The target is a CBS domain-containing protein from a Clostridiaceae bacterium.

Target sequence: MINEHIENMLLFDDSEIMIRSEDVATVRTENTLLHTMMILSTVGYSSIPVIDNQHYLQGVISLPLIIEGVKNHISYDWDKLSEMKVEDVICHDYSVVNEDADLEDILHQMVDHNFVSVVNEEGKFVGIYTRKNILKRVNFLAHEIDRFYDIKAKKEQFSMSL

Starting minibinder: NELREALRRYRRAKRRLMRAIQSGDFSFEKNPPELDELFRAYEEWYELRKKHGGDDDDDDDFFFRAAR

Structure prediction before any mutation:
Amino acid sequence: MINEHIENMLLFDDSEIMIRSEDVATVRTENTLLHTMMILSTVGYSSIPVIDNQHYLQGVISLPLIIEGVKNHISYDWDKLSEMKVEDVICHDYSVVNEDADLEDILHQMVDHNFVSVVNEEGKFVGIYTRKNILKRVNFLAHEIDRFYDIKAKKEQFSMSL
Amino acid sequence: NELREALRRYRRAKRRLMRAIQSGDFSFEKNPPELDELFRAYEEWYELRKKHGGDDDDDDDFFFRAAR
Repeated sequence: MINEHIENMLLFDDSEIMIRSEDVATVRTENTLLHTMMILSTVGYSSIPVIDNQHYLQGVISLPLIIEGVKNHISYDWDKLSEMKVEDVICHDYSVVNEDADLEDILHQMVDHNFVSVVNEEGKFVGIYTRKNILKRVNFLAHEIDRFYDIKAKKEQFSMSL
Repeated sequence: NELREALRRYRRAKRRLMRAIQSGDFSFEKNPPELDELFRAYEEWYELRKKHGGDDDDDDDFFFRAAR
């Protein structure tokens, strides 16, 4: 269980730890790998969420997945970038939480994932949490915690002399 | 070190491809050198990452901007 004061400081600012869906680059399952590669290259991301036409989260796609999808044992088939679709190489094993997920759930996902997709109760995509934004909040906590709380070690070996 | 150098080359190749695509002269039909460079840099970085036991998500460039 995460300490309530730490959770409050990490979630302090409404403007916020979550990046809303309107600010997240996405692709559709029917988009070509060429289109997807252009988006990934333009925004500089390694991976992005995949949605359907009804805005339901379907998975994630990445440059590695595209590269492996057009690769054969001898060479790369670049014509496949125009022929193949996102649904052909999509990763369905992606990190996702509900809108009401607590910080413990989010941090648990962040151990193994660079970002966590957020869905509403219908399964529609509403945003992401990123390691970068979480680490920014941890850095805020590390520098500002003494401004908000009096902190004392419970054991003497963890005390710093004043 | 060798792994960090490979990651830097891979990231540089991604940026070069992005610039080429945005210039408007880019064609996948012409076997563009930027695409070859990217995939070779990816292969080198991926093999070194496996050898050193690294996480599959060592590429952590998550930058988002509001769409215009």

Every structure and effect on binding described here comes from computation rather than experiment.

## Candidate 1

The binder receives aspartate in place of Phe28, alanine in place of Leu38 and tyrosine in place of Ala66. It is predicted to bind worse than the starting design, which remains the working design. No reliable pose emerges. Of the original residues, only Phe28 is well engaged, lying against the target's Leu34 and Leu81, so a charge on this hydrophobic patch is a plausible cause.

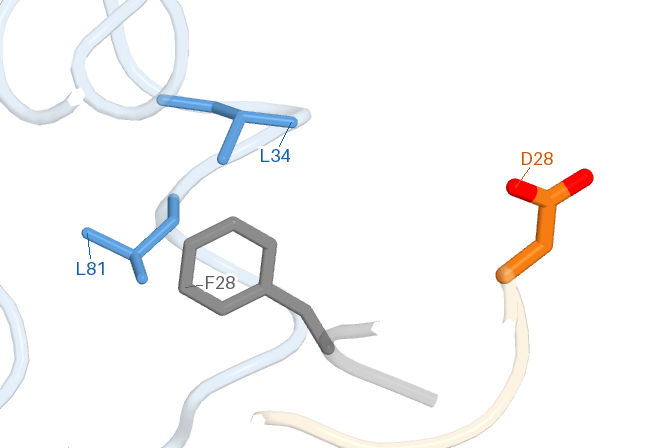
Aspartate (orange) in place of Phe28 (gray), overlaid on the earlier pose beside target Leu34 and Leu81 (blue). The close-ups each come from a single predicted structure, whose polar contacts are dashed; only those that persist from model to model count as bonds in the text.

## Candidate 2

With tryptophan in place of Phe39 and histidine in place of Phe64, the modelled interaction gets weaker, and both changes are dropped. The model cannot place this binder with confidence. Phe39, in the second helix, fills a pocket lined by target Met37, Ile67, Val70, Tyr76 and Trp78. Phe64, in the tail, rests on target Ile19, Val24, Tyr45 and Ile128. Extra bulk at the first site or polarity at the second could be responsible.

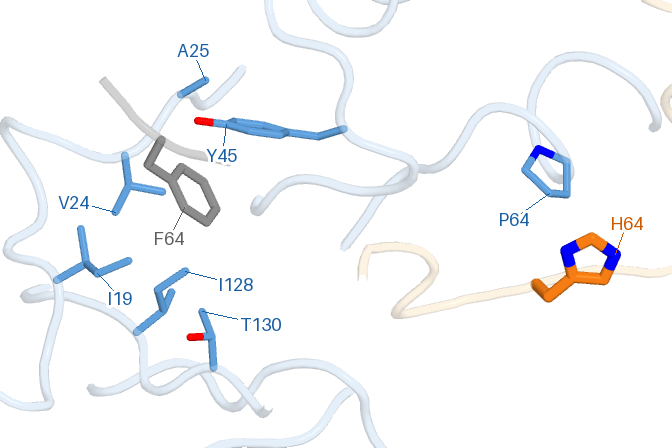
Histidine in place of Phe64, overlaid on the earlier pose near target Ile19, Val24, Tyr45 and Ile128.

## Candidate 3

Glutamate in place of both Asp36 and Asp61 is predicted to be harmless but no help, and is not kept. Both changes preserve charge at the fringe of the interface: residue 36 still grazes target Trp78, while residue 61 loses its faint contact with target Gly44 and Ser46. The pose shifts and the tail gives up backbone hydrogen bonds to target Tyr45, apparently at little cost.

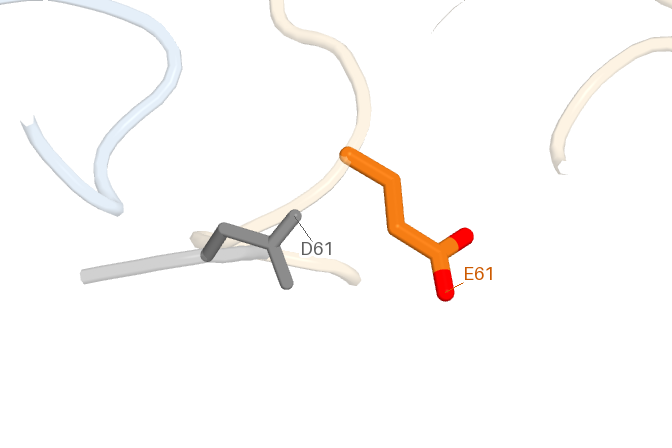
Glutamate in place of Asp61, with the old binder overlaid on the new pose and no target residue near enough to draw.

## Candidate 4

This candidate has arginine in place of Lys14 and threonine in place of Tyr42. It is expected to be a stronger binder and becomes the working design. In the first helix, Lys14 lay against target Leu63; arginine instead hydrogen-bonds to the backbone of target Ser41. The smaller threonine keeps the tyrosine's contact with target Ile67 and trades Pro64 for Leu63. The binder resettles, perhaps because bulk has been removed, though either change could supply the gain.

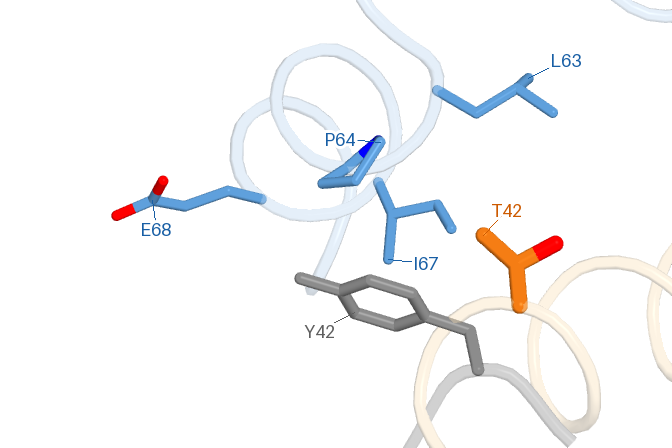
Threonine in place of Tyr42, with target Leu63, Pro64, Ile67 and Glu68.

## Candidate 5

Isoleucine in place of Phe39, arginine in place of Glu43 and asparagine in place of Phe62 leave the binder far less likely to bind, by the model. None is retained, and no dependable pose is found. Glu43 had formed a salt bridge with target Lys71 and a hydrogen bond with target Tyr76; arginine would bring like charges together. Isoleucine may also underfill the pocket of Phe39. Phe62 had only brushed target Tyr45.

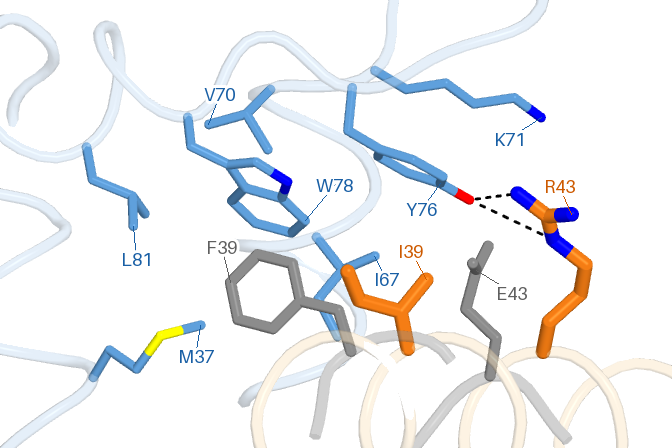
Isoleucine in place of Phe39 and arginine in place of Glu43, with target Met37, Ile67, Lys71, Tyr76 and Trp78.

## Candidate 6

With phenylalanine in place of Tyr46 and isoleucine in place of Ala67, the modelled interaction is about as strong as before, so the working design stands. Residue 46 loses its hydroxyl and its contact with target Ser46 but stays on target Pro64, suggesting that the hydroxyl matters little. The new isoleucine only skims target Thr42.

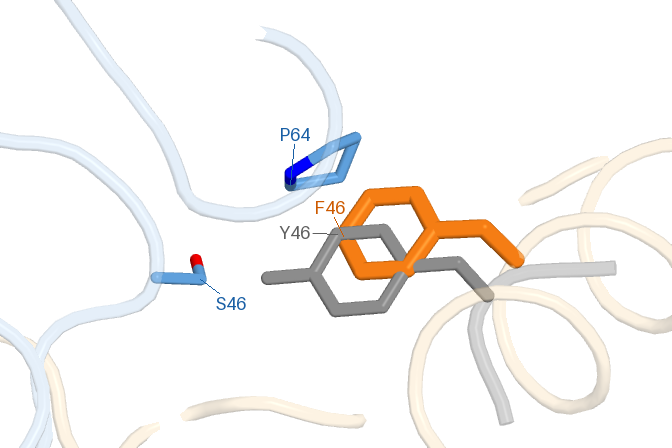
Phenylalanine in place of Tyr46, with target Ser46 and Pro64.

## Candidate 7

Tryptophan in place of both Phe39 and Phe62 is predicted to be very harmful, and the pair is discarded. The pose is again uncertain. Since Phe62 makes only glancing contact here, and tryptophan at 39 also features in candidate 2, the likelier explanation is that the pocket beside target Trp78 cannot accommodate a double ring.

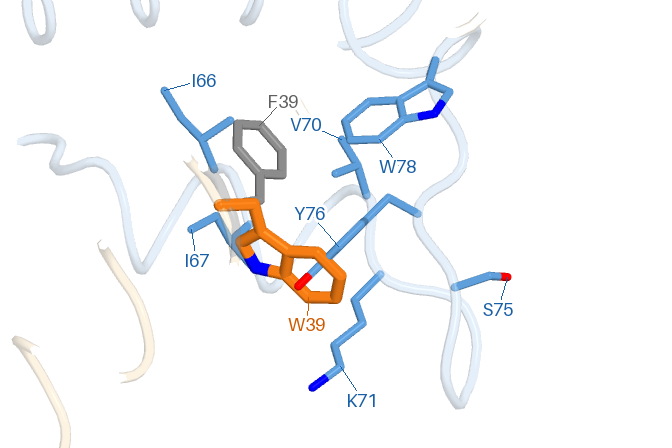
Tryptophan in place of Phe39, overlaid on the earlier pose among target Ile67, Val70, Tyr76 and Trp78.

## Candidate 8

The changes are glutamine in place of Met18, glutamate in place of Asp36 and isoleucine in place of Ala66. The binder is predicted to bind better, and all three are carried forward. Glutamine, like methionine, just reaches target Ser41 and Thr42. The longer glutamate adds target Tyr76 to its contact with Trp78, and the previously idle position 66 now meets target Ala25 and Ile39. As the pose shifts, binder Arg14 bonds to the backbone of target Leu40. Glutamate at 36 brought no gain in candidate 3, so the new hydrophobic contact may matter more.

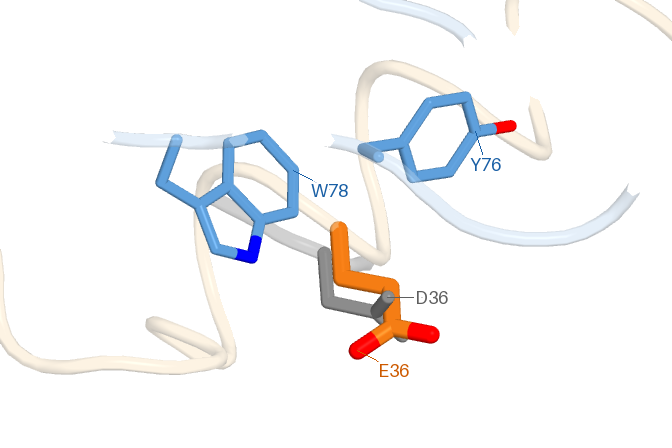
Glutamate in place of Asp36, with target Tyr76 and Trp78.

## Candidate 9

Methionine in place of Leu17 and serine in place of Thr42 give a candidate expected to be neither a stronger nor a weaker binder, and it is set aside. Methionine lies more loosely than leucine against target Ser41. Serine touches target Leu63 where threonine touched Ile67. Position 42 seems comfortable with either small side chain.

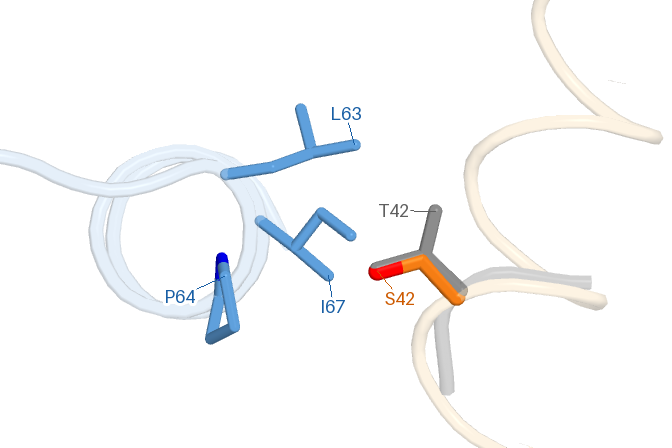
Serine in place of binder Thr42, with target Leu63, Pro64 and Ile67.

## Candidate 10

With valine in place of Leu17 and aspartate in place of Ala67, the modelled interaction gets stronger, making this the working design. The shorter valine withdraws somewhat from target Ser41, and residue 67 has no lasting contact before or after. These local contacts do not explain the gain. Elsewhere, binder Leu35 regains target Met37 and Phe39 reaches target Leu81, which may reflect better seating of the second helix.

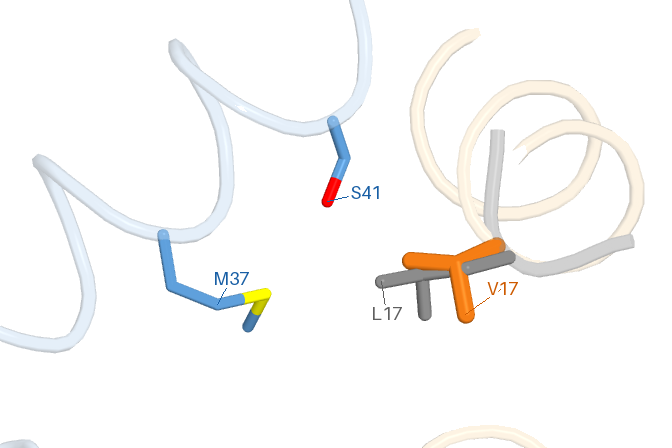
Valine in place of Leu17, with target Met37 and Ser41.

## Candidate 11

Glutamate in place of Tyr46 and leucine in place of Arg65 leave the binder about as likely to bind, by the model. Neither is adopted. Glutamate lies on target Pro64 as tyrosine did, so an aromatic ring seems unnecessary there. Leucine makes a faint contact with target Asp23 and Val24, where arginine had no steady partner.

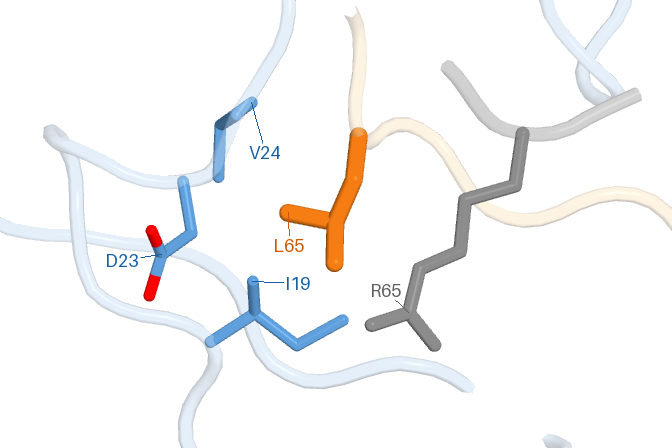
Leucine in place of Arg65, with the old binder overlaid on the new pose near target Ile19, Asp23 and Val24.

## Candidate 12

Putting leucine in place of both Val17 and Thr42 yields a candidate predicted to bind much worse, and the working design is unchanged. Leu17, lightly touching target Met37 and Ser41, was tolerated in earlier designs, so suspicion falls mainly on position 42. There leucine contacts target Leu63 and Ile67, whereas threonine sat on Pro64 and Ile67. Binder Arg14 also loses its bond to target Leu40. Even on this hydrophobic surface, added bulk may hinder a close fit.

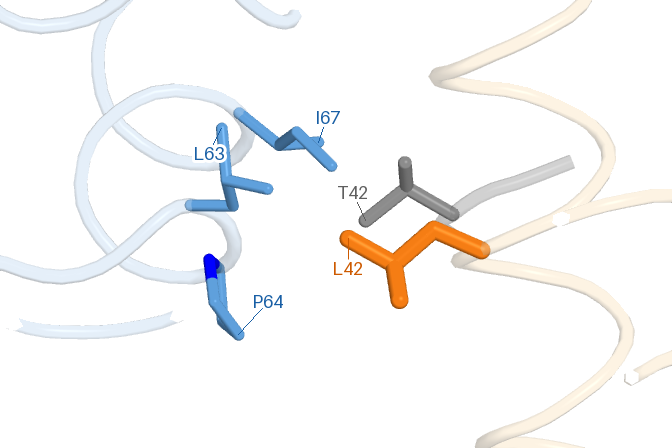
Leucine in place of binder Thr42, with target Leu63, Pro64 and Ile67.

## Candidate 13

Histidine in place of Arg14, leucine in place of Tyr46 and threonine in place of Asp56 are together predicted to be harmful, and are not kept. Histidine rests against target Ser41 and Gly44 without arginine's hydrogen bond to the Leu40 backbone, and the pose shifts. Residue 46 still meets target Pro64, and residue 56 stays unengaged. Losing arginine's reach is the likeliest cause, although candidate 11 lost that same bond without penalty.

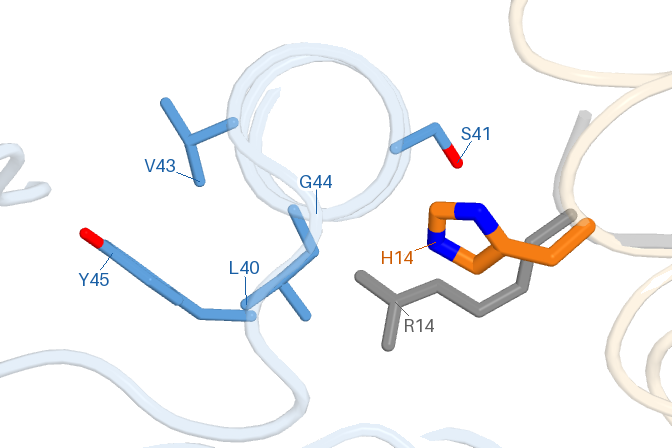
Histidine in place of Arg14, with target Leu40, Ser41, Val43, Gly44 and Tyr45.

## Candidate 14

With histidine in place of Phe39 and threonine in place of Glu43, the candidate is expected to be a far weaker binder and is dropped. It has no trustworthy pose. Histidine is smaller and more polar than the ring that filled the hydrophobic pocket, and threonine cannot form a salt bridge with target Lys71. Either loss could account for the result.

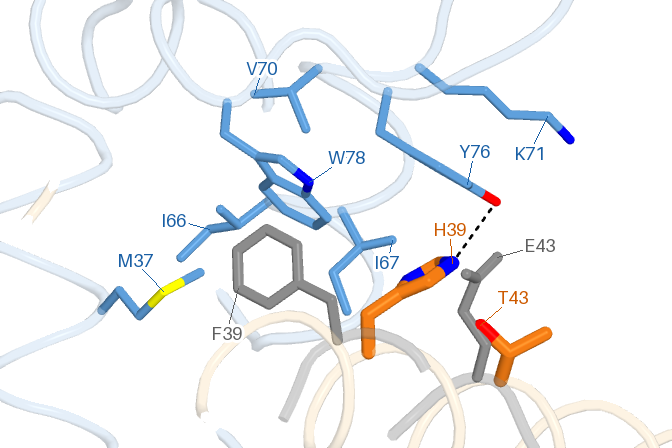
Histidine in place of Phe39 and threonine in place of Glu43, with target Met37, Ile67, Lys71, Tyr76 and Trp78.

## Candidate 15

When the binder carries leucine in place of Glu43 and threonine in place of Phe62, the modelled interaction gets much weaker. The working design stays. The model finds no convincing placement, even though Phe39 is intact. Leucine can neither pair with target Lys71 nor hydrogen-bond to Tyr76, which points to the value of glutamate. However, Phe62 now lies against target Tyr45 and Phe115, so its loss may contribute.

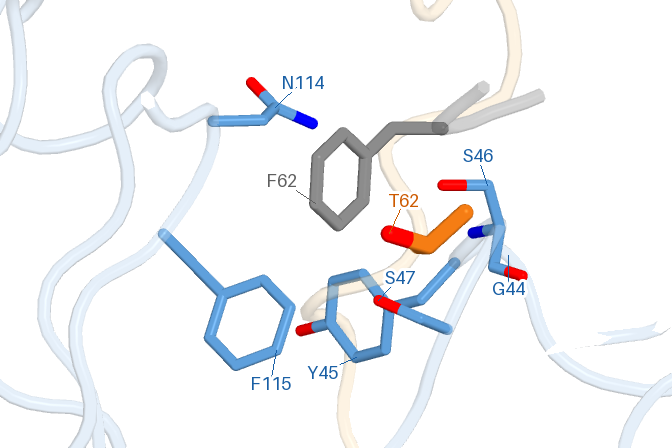
Threonine in place of Phe62, overlaid on the earlier pose near target Tyr45, Asn114 and Phe115.

## Candidate 16

Isoleucine in place of Phe28, valine in place of Asp55 and leucine in place of Arg65 are predicted to be harmless, without benefit, and are left behind. Isoleucine sits more lightly than phenylalanine on target Leu34 and Leu81, and also grazes Trp78 and Ser82. Unlike the aspartate of candidate 1, it keeps this loop position hydrophobic. Valine just reaches target Asp112, and residue 65 finds no steady partner.

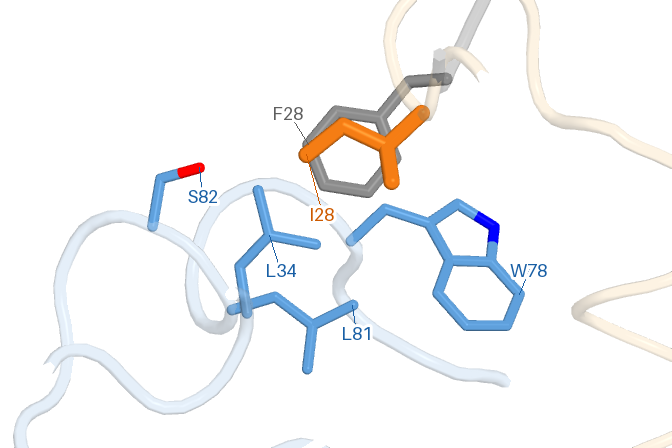
Isoleucine in place of Phe28, with target Leu34, Trp78, Leu81 and Ser82.

## Candidate 17

With alanine in place of Gln18 and glutamine in place of Arg68, the binder is predicted to bind about equally well, and neither change is taken up. In a shifted pose, alanine maintains glutamine's contact with target Thr42, so a long side chain appears unnecessary. The terminal residue stays free of the target.

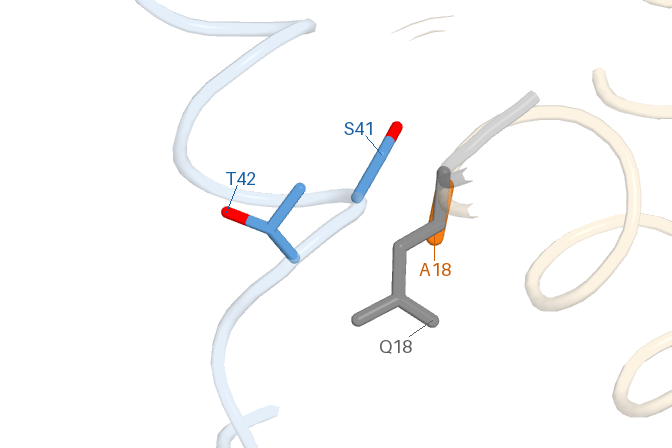
Alanine in place of Gln18, with target Ser41 and Thr42.

## Candidate 18

Arginine in place of Glu5, isoleucine in place of Phe28 and alanine in place of Pro33 make the binder more likely to bind, by the model, and all are kept. Isoleucine now settles against target Trp78 as well as Leu34 and Leu81, and nearby binder Phe26 gains target Met38. Residues 5 and 33 make no steady contact. Because isoleucine brought no gain in candidate 16, they may help indirectly, perhaps through charge or the shape of the second helix's start.

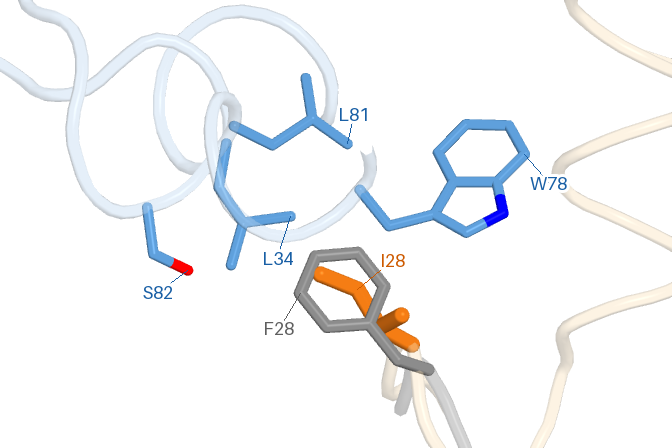
Isoleucine in place of Phe28, with target Leu34, Trp78, Leu81 and Ser82.

## The resulting design

Candidate 18 is the best overall. It has a confidently modelled interface and is expected to be a far stronger binder than the starting design.

Final sequence: NELRRALRRYRRARRRVQRAIQSGDFSIEKNPAELEELFRATEEWYELRKKHGGDDDDDDDFFFRIDR

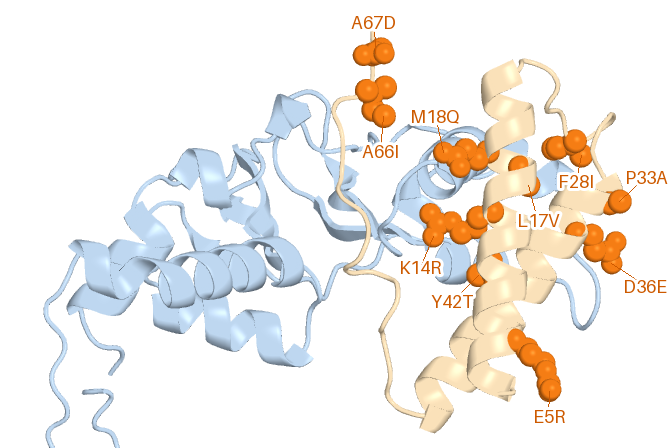
The final complex, with the target pale blue, the binder pale orange and side chains that differ from the start as orange spheres.

## What the target wants

The predictions favor a hydrophobic center, with binder Phe39 in the pocket formed by target Met37, Ile67, Val70, Tyr76, Trp78 and Leu81. Binder Leu35 and isoleucine or phenylalanine at 28 extend it toward target Leu34, while Ile21 and Phe26 cover target Met38. Beside it, the models favor glutamate at binder position 43 to meet target Lys71 and Tyr76, a small threonine or serine at 42 near target Leu63, Pro64 and Ile67, and arginine at 14 to reach the backbone of target Leu40 and Val43.

Binder positions 18 and 46 and much of the tail appear more forgiving, although every candidate that replaces Phe62 or Phe64 is predicted to bind worse. The predictions also argue against replacing Phe39 or Glu43, and against aspartate at 28, leucine at 42 and histidine at 14. Each of these preferences is inferred from changes made in combination.